The starting design is a nanobody (VHH) set against a largely helical, hydrophobic patch of the iron-containing alcohol dehydrogenase from Desulfosarcina cetonica. All structures and binding effects here are computed, and none has been tested experimentally.

Target: MAFSNASLGLDHALAHSLGGKLDVAHGLIHPVLLPSVMRFNLPSCVEKMANIGEIIIGRRLSGAEATAREGIARLEAFFADFNISTRLRDIVSDCDVLPKICEMALHDTCLVTNPREADVDAMLDICKACW

Starting nanobody: QVQLQESGGGLVQAGGSLRLSCAASGSLSSFLGVGWYRQAPGKQRELVAHSFFGYIENYADSVKGRFTISRDNAKNTVYLQMNSLKPEDTAVYYCNAARPQLGSGTVSYWGQGTQVTVSS

The two are predicted to dock like this:
């Protein structure tokens, strides 16, 4: 899907590092990370995120940011309806591994395509947001 | 409203392959999730595979590495490639497509099912 490659390099970078370190399937990791990564990227790609939001909620709201944020919230609810865990704590048993995971993700080649630069502190904040 | 129709089922020997198709009566482009489920006699319907946004894929442990879900939005069709089939894969297979409901909730559409029978 086109939006996954152009706007979500950080999602892929974190998912590769979590999956590699913890031996967890990427299909279980992405629903946990994606809404928080989208929120992090939003200021750097508002119109693209609003396009995605419009697809998810079926209409544009009064502004691009509002449309994007509502779309992200609806995406979270959509994943929850499939009985897929949306909490990182359900995948990661020891939060002390998260700094190492974020350091690995910093060096993942997928990170280069992410529209907003993320250092380790930003990645840790993303992990906290979906814990 | 979308109607889903599965095809491609049938009788196959263990170790063989089948490709299931699920044709939609309308556009699948607004459906964020597509999936395949199966129900064997006397069992509850279980997830086989689902895909969100075309790249977030999840498979039941019993089929992982053997089955692949895909979709072709131009043809409004969802596929399930089934390789290395086992008698335990015998079931009616159902296609599912899902999208967020306007407002709140999720709308799911289901096909009528196609029988897959794997003989030993």

Numbering runs sequentially along each chain, not by an antibody scheme. In CDR2, F52 lies against target F78, F79, F82 and I84, while F53 reaches target M1, F3, L75 and F79, and both Y55 and I56 meet target H30. L32 of CDR1 and A98, P100 and T106 of CDR3 gather around target F78.

## Design 1

L32N + R99K + T106S is computed to be unfavorable. Binder N32 keeps leucine's contact with target F78 but loses target I56. S106 still hydrogen-bonds to target D81 but no longer packs against it, and position 99 remains peripheral. A polar amide among hydrophobic residues is a plausible cost, though the mutations are not separated.

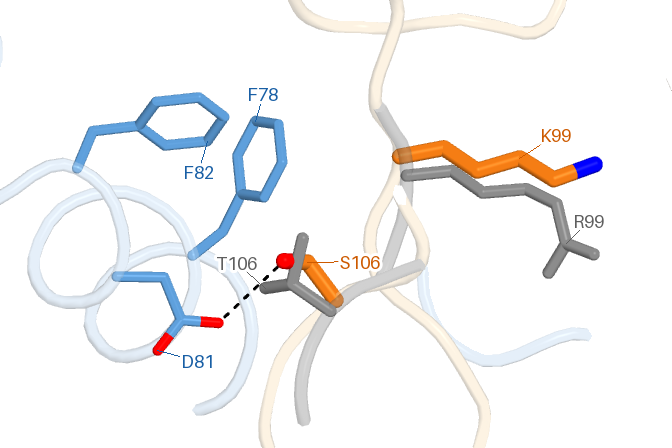
T106S and R99K near target F78, D81 and F82, with old side chains gray, new ones orange and target residues blue. Only one of the repeated predictions is pictured each time, with dashes for its possible hydrogen bonds; a bond that most other predictions lack is treated as absent in the text.

## Design 2

L102M is predicted to be neutral. Methionine retains the contact with target G58 and adds target R59, without evident benefit. The starting design remains the parent.

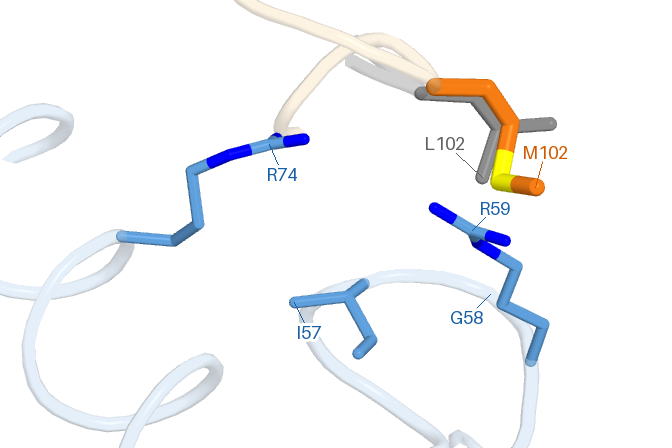
L102M beside target I57, G58 and R59.

## Design 3

With F53I + Y55K, predicted binding is weaker. Of the phenylalanine's four partners, I53 keeps only target F3. K55 trades ring packing against target H12 and H30 for a hydrogen bond to target N5, which seems poor compensation for the lost aromatic surface.

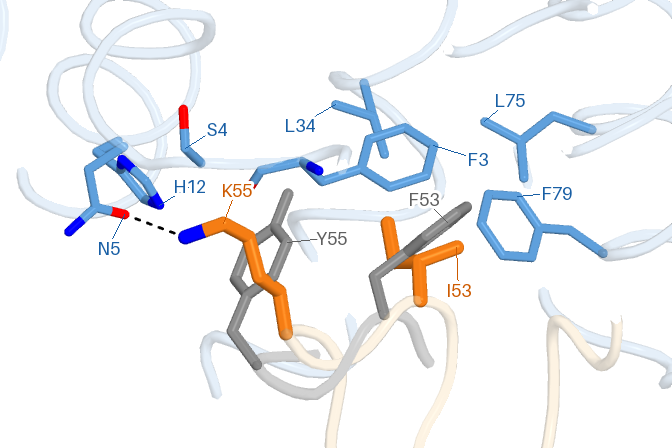
Y55K and F53I with target F3, N5, H12 and L75.

## Design 4

F53H + Y55E + I56V is predicted to be severely damaging. No reliable bound arrangement emerges, so the new contacts are unknown. The parent's residues cover target F3, L75, H30 and P31, among others, and making all three more polar or smaller probably undermines that packing.

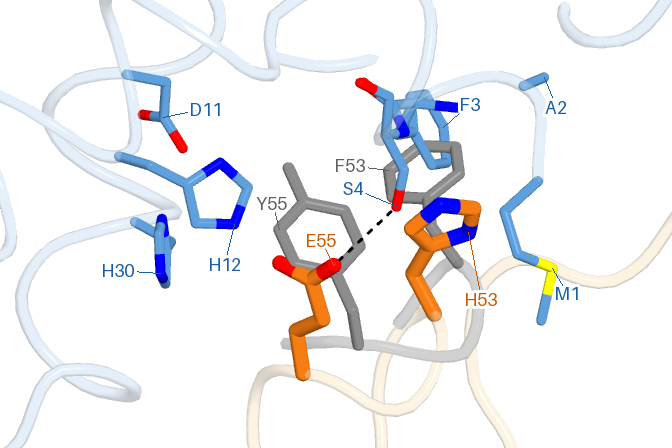
F53H and Y55E with target F3, D11, H12 and H30.

## Design 5

L32M + F53I + Q101S is predicted to be tolerated, but is not adopted. M32 preserves contact with target I56 and F78, while I53 again reaches only target F3. New hydrogen bonds, from the S101 backbone to target R74 and from Y55 to target D11, may offset the loss. The comparison casts suspicion on Y55K in design 3, without isolating it.

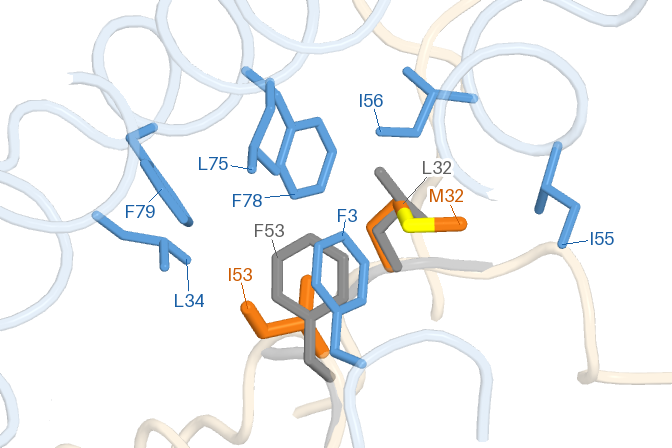
F53I and L32M among target F3, I56, L75 and F78.

## Design 6

Y55F + P100A is computed to be favorable and gives a new parent. F55 keeps target H12 and H30 and adds target L8, a neighbor suited to a ring without a hydroxyl. A100 only grazes target I56 and F78, where proline packed, but L102 gains target E70 and T106 gains target F82. Either the more hydrophobic ring or an adjustment of CDR3 could be responsible.

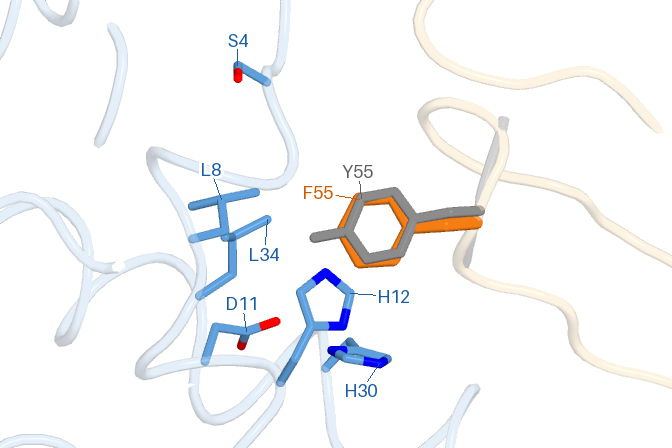
Y55F beside target L8, H12 and H30.

## Design 7

F52I is predicted to be beneficial and is carried forward. The isoleucine holds target F78 and F79 while giving up target F82 and I84. Nearby, binder L32 gains target F3 and L75, and F53 exchanges target F79 for L34. The smaller hydrophobic side chain apparently lets its neighbors settle more snugly, so a residue's own contacts can be a poor guide to its value.

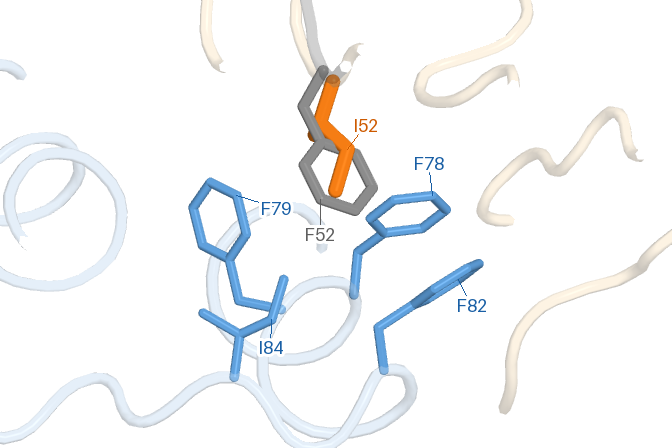
F52I with target F78, F79, F82 and I84.

## Design 8

Predicted binding is much weaker with F53L + L102M + S104G. The parent's F53 occupies a pocket formed by target F3, L34, M38, I52 and L75, of which leucine reaches only F3 and L75. Binder L32 loses those same two residues, and M102 loses target E70. Position 104 stays marginal, and an underfilled pocket is the likeliest explanation.

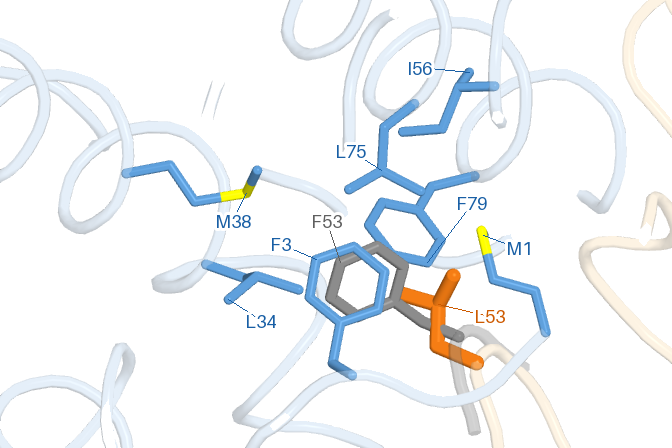
F53L among target F3, L34, M38 and L75.

## Design 9

N58T + T106I is predicted to be strongly deleterious. The nanobody cannot be placed with confidence. In the parent, N58 hydrogen-bonds to the backbone of target G27, and T106 to target D81. Isoleucine has no hydroxyl to offer the aspartate, which may contribute, but each mutation's share is unknown.

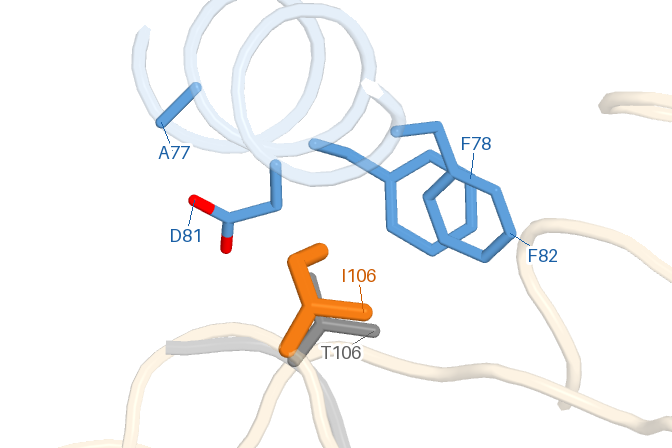
T106I, overlaid on the parent's pose, near target F78, D81 and F82.

## Design 10

The S30F + I56N variant is expected to be a far weaker binder. F30 gains packing against target I55. N56 hydrogen-bonds to the backbone of target G27 but forfeits isoleucine's packing against target G27, H30, P31 and F79, and binder L32 and F53 also lose contacts. One polar bond probably cannot replace this hydrophobic support.

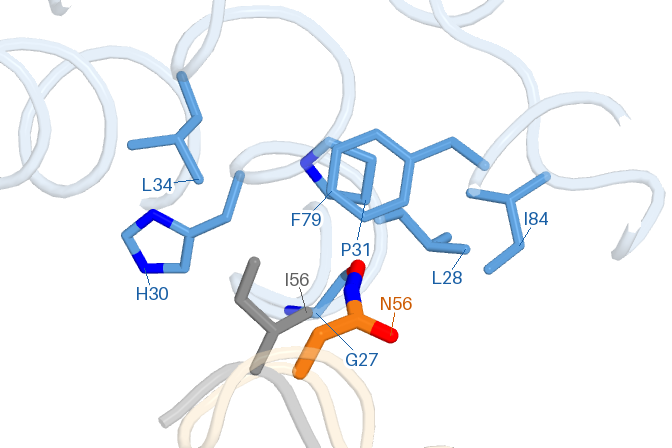
I56N with target G27, H30, P31 and F79.

## Design 11

H50F + F53K is computed to be highly unfavorable, and yields no trustworthy complex. In the parent's arrangement, lysine would bring a charge into the nonpolar pocket around F53, a likely penalty. Replacing H50, which rests on target I84, may also matter.

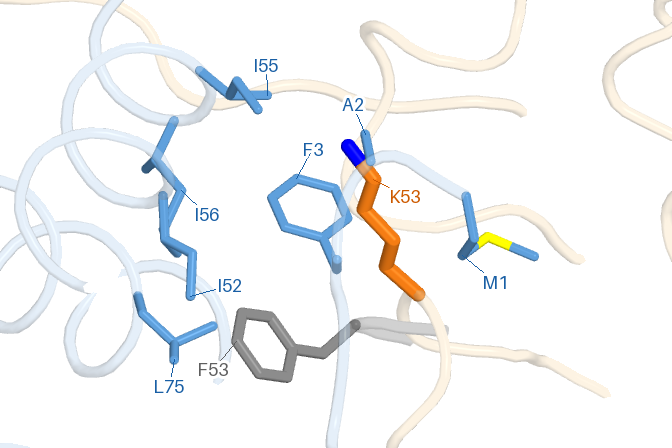
F53K, overlaid on the parent's pose, near target F3, I52 and L75.

## Design 12

On the current parent, L102M leaves predicted binding essentially unchanged. Methionine keeps target E70 and exchanges target R59 for I57 and L61, suggesting that this surface accepts either side chain. Leucine stays.

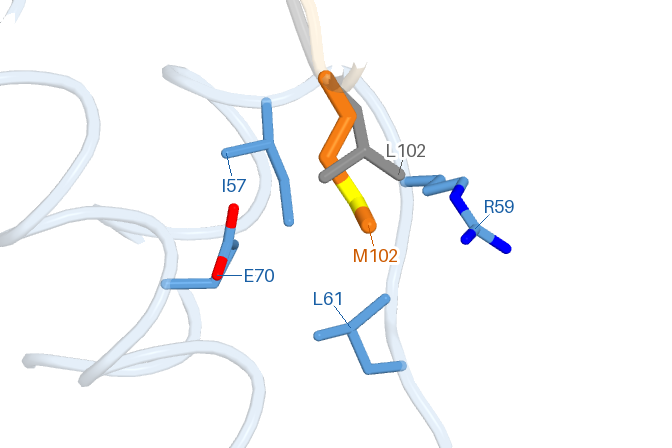
L102M beside target I57, R59, L61 and E70.

## Design 13

N58I + Q101P + S104G is predicted to be advantageous, and this design becomes the parent. I58 gives up the hydrogen bond to target G27 and packs against target I84, while binder H50 shifts from that residue to target F82. P101 and G104 only brush the target, though they may alter the shape of CDR3. Added hydrophobic packing is a plausible cause, but no mutation is isolated.

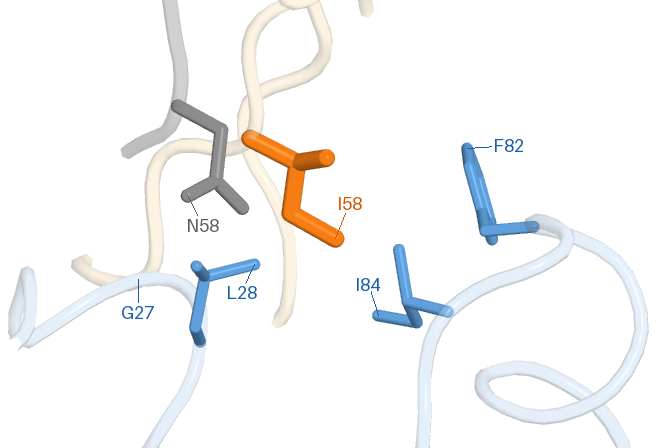
N58I with target G27, L28, F82 and I84.

## Design 14

L102M is again predicted to be neutral and is not kept. Side-chain packing moves from target R59 to I57 and L61, while the main-chain hydrogen bond with target I57 persists. That bond needs no side-chain atoms, consistent with the indifference to this swap.

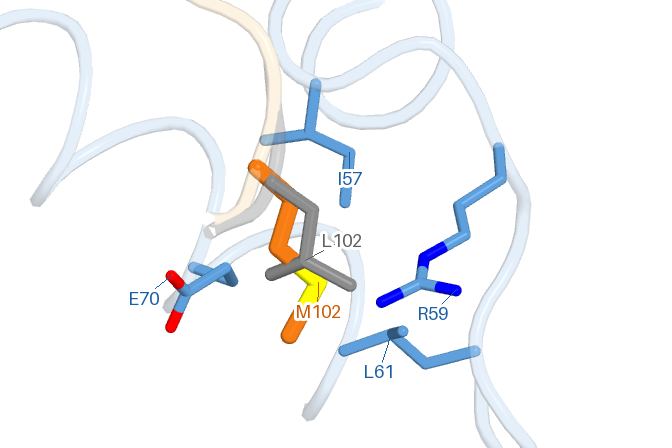
L102M near target I57, R59, L61 and E70.

## Design 15

F53L + T106I gives weaker predicted binding. L53 loses target A6, L34, M38 and I52. I106 still touches target F78 and D81 but makes no hydrogen bond to the aspartate. Both the emptier pocket and the missing hydroxyl could contribute.

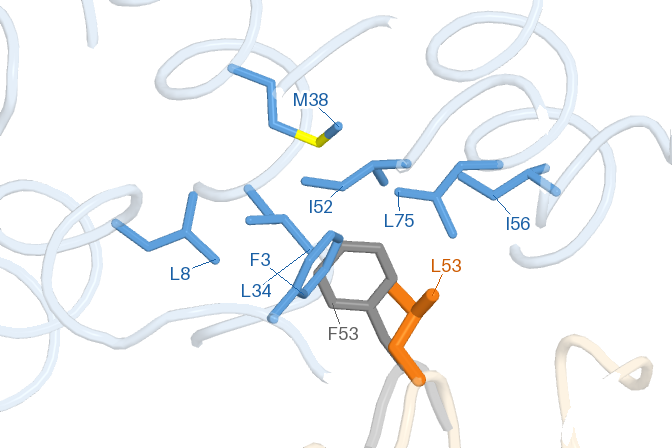
F53L among target F3, L34, M38, I52 and L75.

## Design 16

F53W + G105P is predicted to be deleterious. Tryptophan keeps most pocket contacts, adding target I56 and a hydrogen bond to the backbone of target F3, but loses target L34. P105 loses glycine's backbone hydrogen bond to target R74, although P101 gains one. The contacts do not clearly explain the result; an oversized ring or a strained loop is possible.

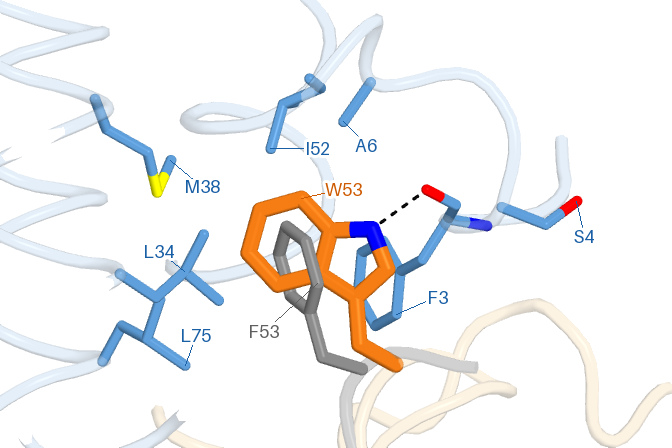
F53W among target F3, A6, L34, M38 and L75.

## What the target favors

The best design overall is design 13, which carries F52I + Y55F + N58I + P100A + Q101P + S104G. Its interface is modeled with confidence, and it is expected to be a much stronger binder than the starting design.

Final nanobody: QVQLQESGGGLVQAGGSLRLSCAASGSLSSFLGVGWYRQAPGKQRELVAHSIFGFIEIYADSVKGRFTISRDNAKNTVYLQMNSLKPEDTAVYYCNAARAPLGGGTVSYWGQGTQVTVSS

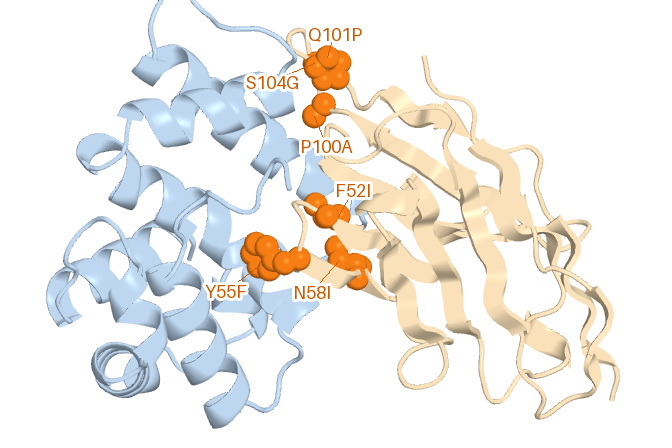
The final complex, with the target pale blue, the binder pale orange and side chains that differ from the start as orange spheres.

The predictions favor a hydrophobic CDR2 with side chains sized to their sites. Binder F53 fills the pocket around target L34, M38 and L75, F55 lies against target L8, H12 and H30, and I56 covers target P31 and F79. Isoleucine is preferred to phenylalanine at binder position 52, the only gain traced to a single mutation. L32, H50 and I58 extend the packing over target F78, F82 and I84, respectively.

In CDR3, the favored design keeps a hydroxyl at position 106 for target D81 and glycine at 105 beside target R74, while position 102 accepts leucine or methionine. Although the evidence comes from combined mutations, the predictions argue against strongly polar or charged residues at binder positions 32, 53, 55 and 56, against leucine or tryptophan at 53, and against trading hydrophobic packing for a lone hydrogen bond.